The target was tripeptide aminopeptidase from Klebsiella pneumoniae.

Target (residues given without a prefix): MDKLLERFLQYVSLDTQSKPGVRQVPSTEGQWKLLRLLQAQLEEMGLVKVTLSEKGTVMGTLPANVEGDIPAIGFISHVDTSPDFSGKNVNPQIVENYRGGDIALGIGDEVLSPVMFPVLHQLLGQTLITTDGKTLLGADDKAGIAEIMTALATLQAKNIPHGDIRVAFTPDEEVGKGAKHFDVEAFDAPLGLYRRRRRGSANWSLKTSTPPR

Starting antibody Fv (heavy chain H: and light chain L:, each numbered sequentially): VH: DVQLQESGPSLVKPSQTLSLTCSVTGDAITSEFWSWIRKFPGNRLEYMGYVQRNGDSDYNPSLKSRISITRDTSKNQYYLDLNSVTTEDTATYYCANKALDYWGQGTLVTVSA VL: DIVLTQSPATLSVTPGNSVSLSCRASQSKYAIVHWYQQKSHESPRLLIKYDFLVHSGIPSRFSGSGSGTDFTLSINSVETEDFGMYFCQQRHNYQNTFGGGTKLEIK

Folding the sequences together gives this model.
């Protein structure tokens, strides 16, 4: 929990907004900053064959820790946030043990109300992360990045049996370029896409926006 | 609460093997990657290598012909062996985790006839 | 290997003033630097990780930034406890190198 939240807050602190109509990939320099950070973190964790391509795709492999012919599984997430909202100067709020009611956003009078957002009734007793009402939190795929990185660290720390695990982080998904330069052959996994919103009770977040697909 | 402590000789003769021990407390040695770093007179730092969670090691290419980093999980210790030392190997030797956010206190090893 | 060049070799400053320490990498595409402080008779202490992430327990007067091949450690309002050696470090391609260091001393 604490490491997942810590990683999530690190990744949302970077402005990785993609930009439509730009030919270069990644379309913004902010995406490069998160991609280089993820490359460095994967190398530090001991993943092998970690690469960052000229088109901004990070790939890496956590080698199997068991013998046998176990198919590789892959996890993919994108680093960019929607061009529709600013990702600059994100000011996340943490609401521990949500007890219901309105959640104030920042210093203004903006609130998240269960009257307007009934899904909040399903989040009682959970830890929520919200914006300050002025910026895009990017919780969708930055939460996925944090989940993937935390899962890799946990598998190693607890010596949990696994086959080869491939990971990839891609740019510009929000502007329709996410798969365009992805090298499927180099990734070399049956694509078990685990863009999981939820795997268990330890992984909590509130998403205040829905990115396009 | 992770603590690292270097131990070993403070004086080694040229052509001998420098052997150091790092004792780890507060964490199992199998849960992390562990490094050796040295600081020469004149304040130059050099990363020497590390031992992985599975016991395999990776070394600075400049040292690869004469360095060995190993571990003993039953003692929660890992080791540096540096063969064929010269006076240029005189340095303060540190153990640390791979991320270099936990360091031992360091031990000065002098190589002298 | 990425070579890290730190400048100046020595920087004299009056406590209360702000300073910037420079680290230049020989290659830009994959350079990410970490910053360490080492006082006399102490072990190195991690200050900044991944260019800009302030390590837990480090005072907020320390900050880091990077662009291309140029990386900077900034100390806002230097305190007397800040004097000592400062090193940048990088880990590209599983290889680690340190800069030559900058000595921060009282003016």
């Amino acid at each position: 929990m604490d490491k997942l939240l810590e990683r999530f807050l690190q990744y949302v602190s970077l402005d990785t907004q993609s930009k439509p109509g730009v030919r270069q990939v990644p379309s913004t320099e902010g995406q490069w900053k998160l991609l280089r950070l993820l490359q460095a973190q994967l190398e530090e964790m001991g993943l092998v064959k970690v690469t960052l391509s000229e088109k901004g795709t990070v790939m890496g492999t956590l080698p199997a820790n068991v013998e046998g012919d176990i198919p590789a599984i892959g996890f993919i997430s994108h680093v960019d946030t929607s061009p529709d909202f600013s990702g600059k100067n994100v000011n996340p709020q943490i609401v521990e043990n949500y007890r219901g009611g309105d959640i104030a956003l920042g210093i203004g009078d903006e609130v998240l109300s269960p009257v307007m957002f009934p899904v909040l009734h399903q989040l009682l007793g959970q830890t929520l992360i919200t914006t300050d009402g002025k910026t895009l939190l990017g919780a969708d795929d930055k939460a996925g990045i944090a989940e993937i990185m935390t899962a890799l660290a946990t598998l190693q720390a607890k010596n949990i049996p696994h086959g080869d695990i491939r990971v990839a982080f891609t740019p510009d998904e929000e502007v329709g370029k996410g798969a365009k330069h992805f090298d499927v052959e180099a990734f070399d996994a049956p694509l078990g896409l685990y863009r999981r919103r939820r795997r268990g009770s330890a992984n909590w977040s509130l998403k205040t926006s829905t990115p396009p697909r | 609460d992770v603590q690292l402590q270097e131990s070993g000789p403070s004086l080694v003769k040229p052509s001998q093997t420098l052997s150091l021990t790092c004792s780890v407390t507060g964490d199992a040695i199998t849960s992390e990657f562990w490094s050796w770093i040295r600081k020469f007179p004149g304040n130059r730092l050099e990363y020497m290598g590390y031992v992985q969670r599975n016991g395999d090691s990776d070394y600075n290419p400049s040292l690869k012909s004469r360095i060995s980093i190993t571990r003993d999980t039953s003692k929660n210790q890992y080791y540096l062996d540096l063969n064929s030392v010269t006076t240029e190997d005189t340095a303060t030797y540190y153990c640390a985790n791979k991320a270099l956010d936990y360091w031992g206190q360091g031990t000065l090893v002098t190589v002298s006839a | 290997d990425i070579v890290l060049t730190q400048s100046p070799a020595t920087l004299s400053v009056t406590p209360g003033n702000s300073v910037s320490l420079s680290c230049r990498a020989s290659q830009s595409k994959y350079a990410i630097v970490h910053w360490y402080q080492q006082k006399s008779h102490e072990s190195p202490r991690l200050l900044i990780k991944y260019d800009f992430l302030v390590h837990s327990g480090i005072p907020s007067r320390f900050s880091g930034s990077g662009s291309g091949t140029d990386f900077t450690l900034s100390i806002n309002s230097v305190e007397t406890e800040d004097f000592g050696m400062y090193f940048c470090q990088q880990r590209h391609n599983y290889q680690n190198t340190f800069g030559g260091g900058t000595k921060l001393e009282i003016k």

Nothing was measured in the laboratory; all structures and outcomes are computational predictions.

In round 1, with L:F52Q/L:Y94H, the predicted association with the target deteriorated sharply. In the starting design, the first baseline, L:Phe52 in CDR-L2 lay against Leu14 and Lys33, while L:Tyr94 in CDR-L3 rested on Glu43 and hydrogen-bonded to the Leu47 backbone. The variant could not be placed reliably on the target. Glutamine lacks a ring and histidine is shorter than tyrosine, so either could have cost packing.

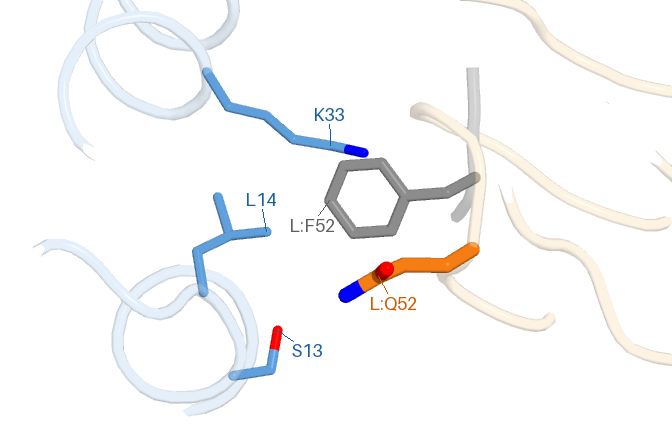
L:F52Q near Ser13, Leu14 and Lys33, with the old side chain in gray, the new one in orange and target residues in blue. Dashes in these pictures mark polar contacts in a single prediction; only those that persist from model to model count as bonds in the text.

Under L:Y50L/L:Y94L, in round 2, computed affinity fell steeply, and no dependable binding mode emerged. L:Tyr50 in CDR-L2 had covered Leu37, Ala40 and Gln41 on a target helix and hydrogen-bonded to Glu44. Leucine is hydrophobic but has neither ring nor hydroxyl, so it could not have reproduced that bond or the one from L:Tyr94 to Leu47. The two effects could not be separated.

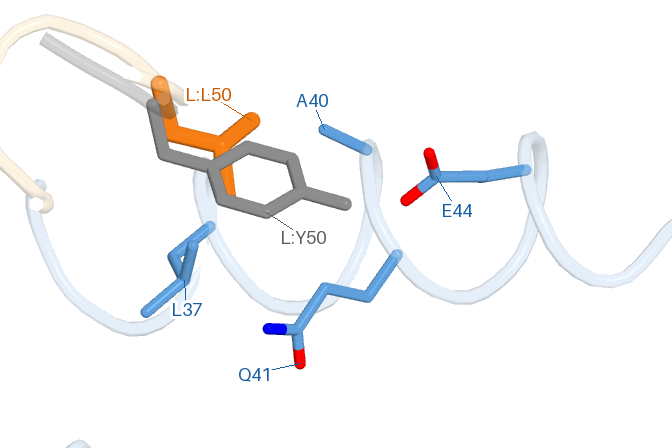
L:Y50L overlaid on the baseline pose, with Leu37, Ala40, Gln41 and Glu44.

Engineered into the baseline in round 3, L:F52Y/L:R91D greatly loosened predicted binding and left the position of the Fv uncertain. Tyrosine added only a hydroxyl to the ring beside Leu14 and Lys33. Aspartate, however, reversed the charge of L:Arg91, a CDR-L3 residue that had formed a salt bridge with Glu44. Repulsion from Glu43 and Glu44 was a plausible cause, although it was not tested alone.

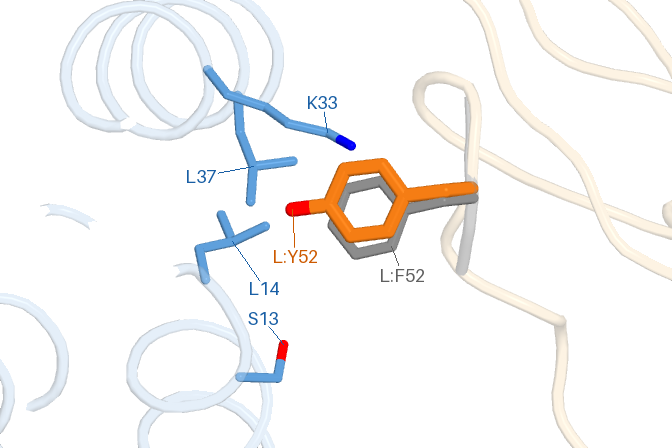
L:F52Y overlaid on the baseline pose, with Ser13, Leu14, Lys33 and Leu37.

The effect of H:F33T/L:Y94H in round 4 was a large drop in predicted affinity, with no credible complex. H:Phe33 in CDR-H1 had lain over Gly46, where the lack of a side chain lets a ring approach the backbone. Threonine would cover less of that surface, and histidine might again have fallen short of the Leu47 backbone reached by L:Tyr94.

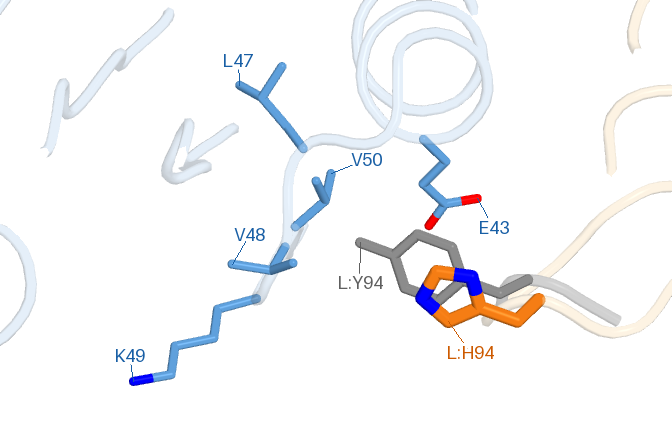
L:Y94H overlaid on the baseline pose, with Glu43 and the Leu47 to Val50 loop.

In round 5, the binder bearing H:R53N/L:Y94R was predicted to underperform the baseline by a wide margin, and its contacts could not be assigned. H:Arg53 in CDR-H2 had touched and hydrogen-bonded to Gln156, which the shorter asparagine might not reach. Arginine at L:94 offered a charge complementary to Glu43 but gave up the ring. Every pair that removed L:Tyr94 had so far fared badly, suggesting a shared cause.

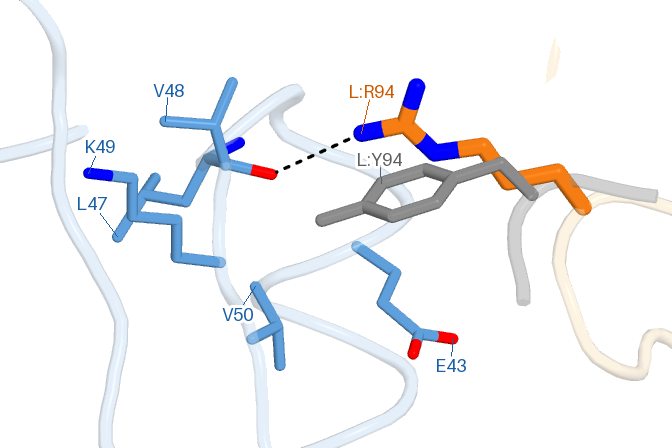
L:Y94R beside Glu43, Leu47, Val48, Lys49 and Val50.

With H:K98Y, in round 6, the modelled association improved. H:Lys98 in CDR-H3 had hydrogen-bonded to the Glu43 backbone, whereas the tyrosine lay against Glu44. The L:Tyr94 backbone gained a hydrogen bond to Glu43, and the salt bridge between L:Arg91 and Glu44 was lost. A ring against the aliphatic part of a glutamate apparently served better here than a flexible positive side chain. This variant became the baseline.

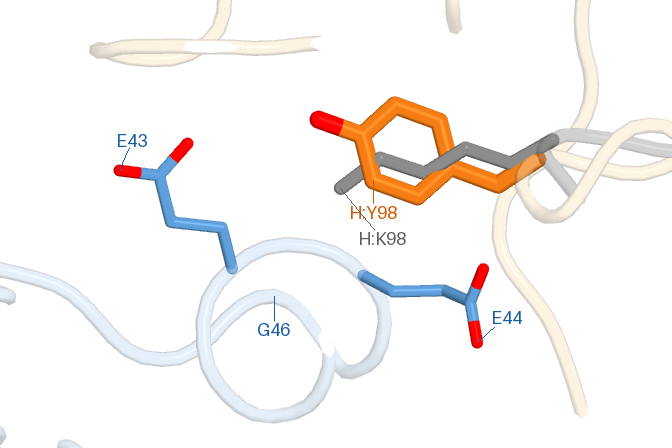
H:K98Y beside Glu43, Glu44 and Gly46.

Under H:R53H/L:K29R, in round 7, predicted affinity held roughly steady. Histidine at H:53 lost the interactions with Gln156 and found no lasting replacement. In CDR-L1, arginine kept the salt bridge to Glu54 and the backbone hydrogen bond to Arg36 made by L:Lys29, but leaned on Trp32 instead of Glu54. The bridge from L:Arg91 to Glu44 also returned. Either the Gln156 contact mattered little or gains offset its loss, and the baseline was kept.

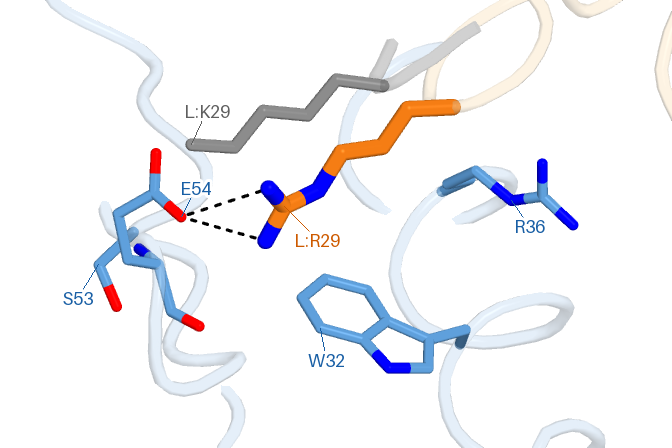
L:K29R among Trp32, Arg36, Ser53 and Glu54.

Introduced into the baseline in round 8, H:S31L/L:F52K tightened predicted binding. H:Ser31 in CDR-H1 had only grazed Gln156 and Ala157, while the larger leucine settled against Asn159. L:Phe52 had been lying against Leu14 and Leu37, but the lysine merely brushed Ser13. Elsewhere, H:Arg53 gained packing and a hydrogen bond at the Gly46 backbone, and L:Lys29 paired with Glu29. Contacts of L:Tyr50 with Ala40 and of L:Leu53 with Gln10 were lost.

Neither substitution could be credited alone, but the ring at L:52 was evidently dispensable in this setting, which pointed toward the partner substitutions as the likelier causes in rounds 1 and 3. Both changes were carried forward.

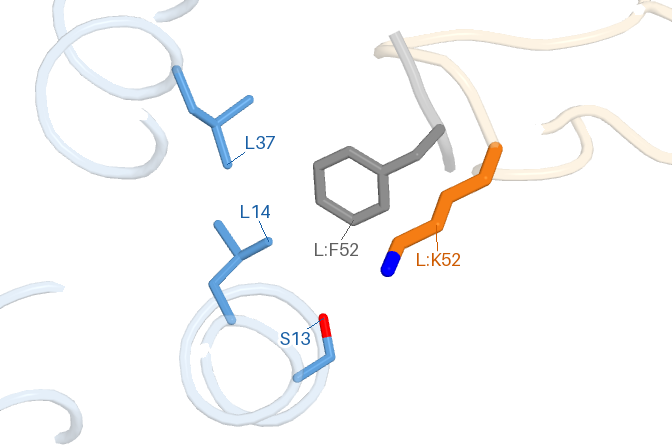
L:F52K near Ser13, Leu14 and Leu37.

In round 9, H:L31Q/L:Y94M lowered computed affinity drastically, and no trustworthy arrangement was obtained. Glutamine put a polar group where H:Leu31 had met Asn159. In this baseline, L:Tyr94 lay against Glu43 and Val50, bonded to Glu43 through its own backbone, and hydrogen-bonded to the backbone of Leu47, Lys49 and Val50. Methionine had no hydroxyl to offer that loop, though the glutamine might also have contributed.

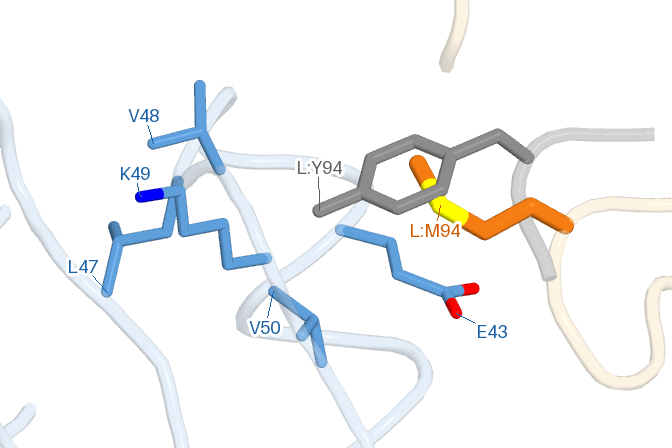
L:Y94M beside Glu43 and the Leu47 to Val50 loop.

The binder bearing H:N54D, in round 10, ranked far below the baseline in predicted binding. Neither asparagine nor aspartate at this CDR-H2 position made a persistent target contact, yet the Fv shifted and H:Leu31 lost Asn159. Direct contacts did not explain the result. The new negative charge may have disturbed the CDR or its neighbor H:Arg53.

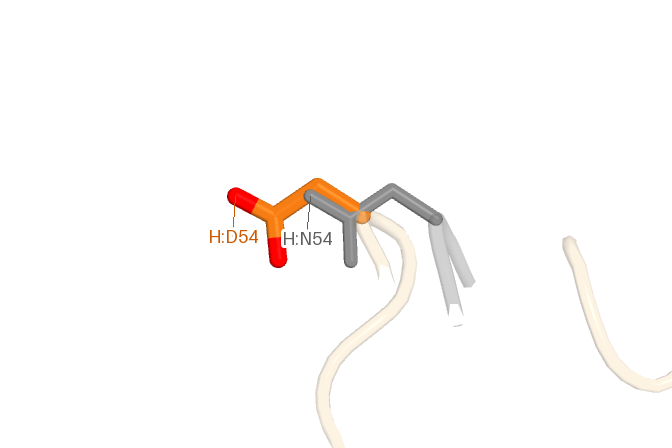
H:N54D, with no target residue close enough to be drawn.

With L:D51R/L:R91Y, in round 11, the predicted association worsened severely, and the Fv had no well-defined placement. In the baseline, L:Asp51 in CDR-L2 formed a salt bridge with Lys33, and L:Arg91 again formed one with Glu44. Arginine at L:51 would face a like charge, while tyrosine at L:91 was bulky and neutral. Both ion pairs were thus removed together.

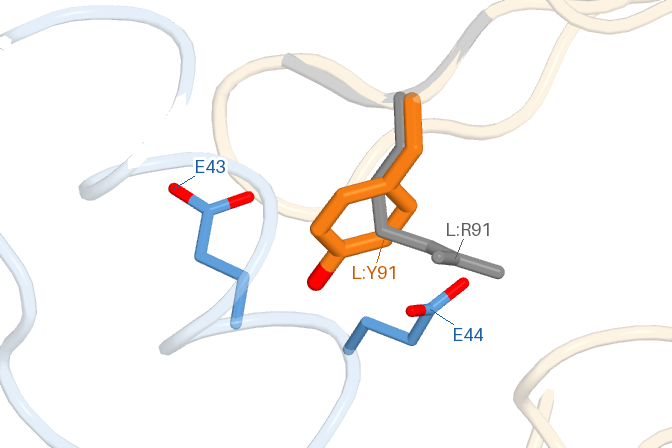
L:R91Y overlaid on the baseline pose, with Glu43 and Glu44.

Under L:Y94M alone, in round 12, expected affinity went down sharply. Methionine still touched Glu43 but lost the Val50 contact and all the hydrogen bonds of the tyrosine. H:Leu31 also lost Asn159, and hydrogen bonds from H:Arg53 to the Met45 backbone and from L:Asn93 to Gln39 disappeared. New contacts of H:Arg53 with Val48 and Pro63, and of L:Tyr50 with Glu44, did not compensate. This substitution was therefore damaging by itself, probably because the tyrosine ring and hydroxyl anchored CDR-L3 to the target loop.

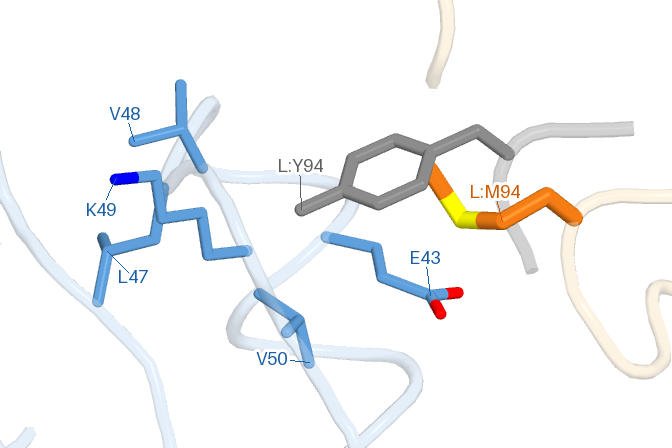
L:Y94M with Glu43, Leu47, Val48, Lys49 and Val50.

Built into the baseline in round 13, H:Y98F/L:I32L largely preserved predicted binding. Phenylalanine lay against Glu43 and Glu44 as H:Tyr98 had, suggesting that the ring mattered more than the hydroxyl. In CDR-L1, L:Ile32 had touched Leu37, and leucine also reached Lys33 and Arg36, but the L:Ala31 backbone lost its hydrogen bond to Lys33. The wider contact brought no net gain, and the pair was not retained.

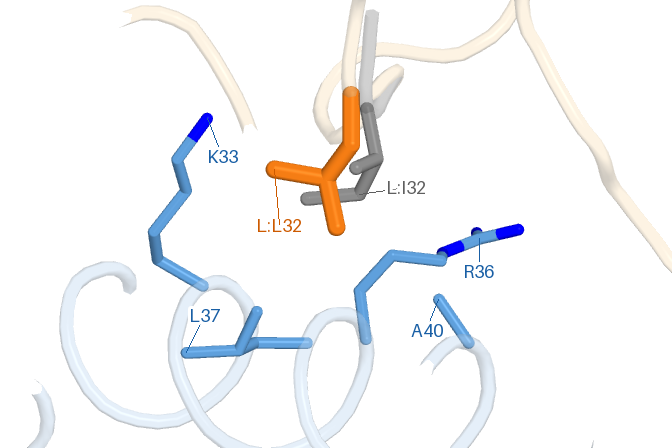
L:I32L beside Lys33, Arg36, Leu37 and Ala40.

In round 14, L:R91Y on its own reduced modelled affinity. The salt bridge to Glu44 was lost, and the tyrosine made only glancing contact with Arg36 and Glu43, apparently supplying nothing in exchange. The decline was milder than in round 11, implying that the charge reversal at L:Asp51 had added to the damage there.

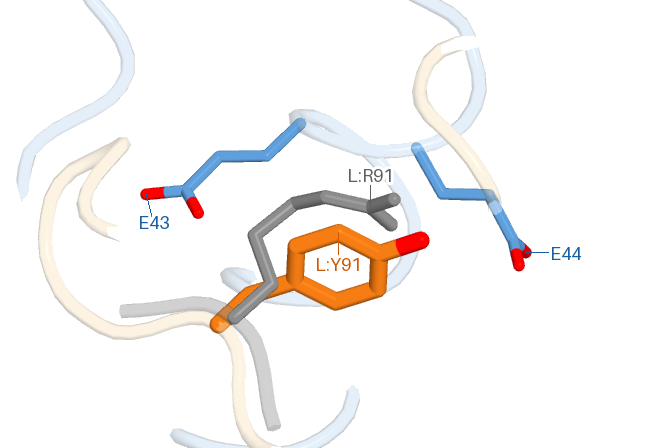
L:R91Y beside Glu43 and Glu44.

The binder bearing L:Y50D, in round 15, was predicted to bind far more weakly than the baseline and could not be positioned with confidence. L:Tyr50 had rested on Leu37 and Gln41 and hydrogen-bonded to Glu44. Aspartate would leave that surface uncovered and bring a negative charge near the glutamate. Together with the leucine variant of round 2, this suggested a need for both aromatic bulk and a hydrogen-bond donor.

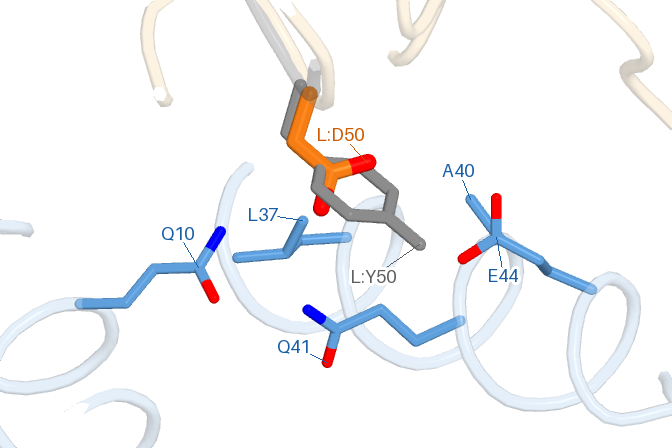
L:Y50D overlaid on the baseline pose, with Gln10, Leu37, Ala40, Gln41 and Glu44.

With L:Y30H/L:R91Q, in round 16, the computed association strengthened. L:Tyr30 in CDR-L1 had hydrogen-bonded to Glu29, lain against Trp32 and Arg36, and bonded to Arg36 through its backbone. Histidine kept the Glu29 bond and the Trp32 contact and also nestled against Glu29, while leaving Arg36. Glutamine at L:91 exchanged the Glu44 salt bridge for a hydrogen bond and close contact with Glu43, and L:Ile32 gained contact with Lys33.

Credit could not be divided between the two. Still, the contrast with tyrosine suggested that L:91 could do without its charge if a flexible polar side chain engaged one of the glutamates. Both substitutions were kept.

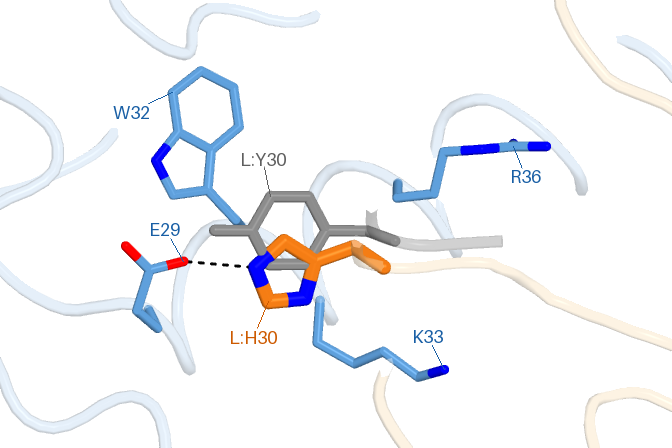
L:Y30H among Glu29, Trp32, Lys33 and Arg36.

The best design overall carried H:S31L/H:K98Y/L:Y30H/L:F52K/L:R91Q. It had a confidently modelled interface and was predicted to bind far better than the starting Fv.

Its sequence was: VH: DVQLQESGPSLVKPSQTLSLTCSVTGDAITLEFWSWIRKFPGNRLEYMGYVQRNGDSDYNPSLKSRISITRDTSKNQYYLDLNSVTTEDTATYYCANYALDYWGQGTLVTVSA VL: DIVLTQSPATLSVTPGNSVSLSCRASQSKHAIVHWYQQKSHESPRLLIKYDKLVHSGIPSRFSGSGSGTDFTLSINSVETEDFGMYFCQQQHNYQNTFGGGTKLEIK

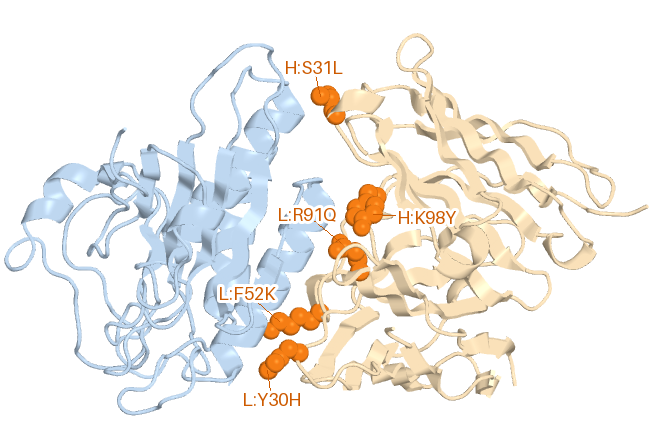
The whole final complex, with the target in pale blue, the binder in pale orange and side chains differing from the start as orange spheres.

Overall, the predictions favored a binder gripping the helical face from Glu29 to Glu44 and the loop that follows it. The clearest preferences were for tyrosine at L:94, spanning Glu43 and the Leu47 to Val50 backbone, and at L:50, covering Leu37 and Gln41 and bonding to Glu44. Glu43 and Glu44 were best served by an aromatic ring at H:98 and a flexible hydrogen-bond donor, glutamine or arginine, at L:91. The framework residue L:Lys49 also paired with Glu44, although it was never varied.

Less direct evidence favored an acidic L:51 opposite Lys33, an aliphatic L:32 against Leu37, a hydrogen-bonding ring at L:30 by Glu29 and Trp32, leucine at H:31 against Asn159, and phenylalanine at H:33 over Gly46. L:52 did not need a ring. The predictions argued against replacing L:Tyr50 or L:Tyr94, placing acidic side chains near Glu43 and Glu44, putting tyrosine at L:91 or arginine at L:51, and introducing aspartate at H:54, even though that position made no lasting contact with the target.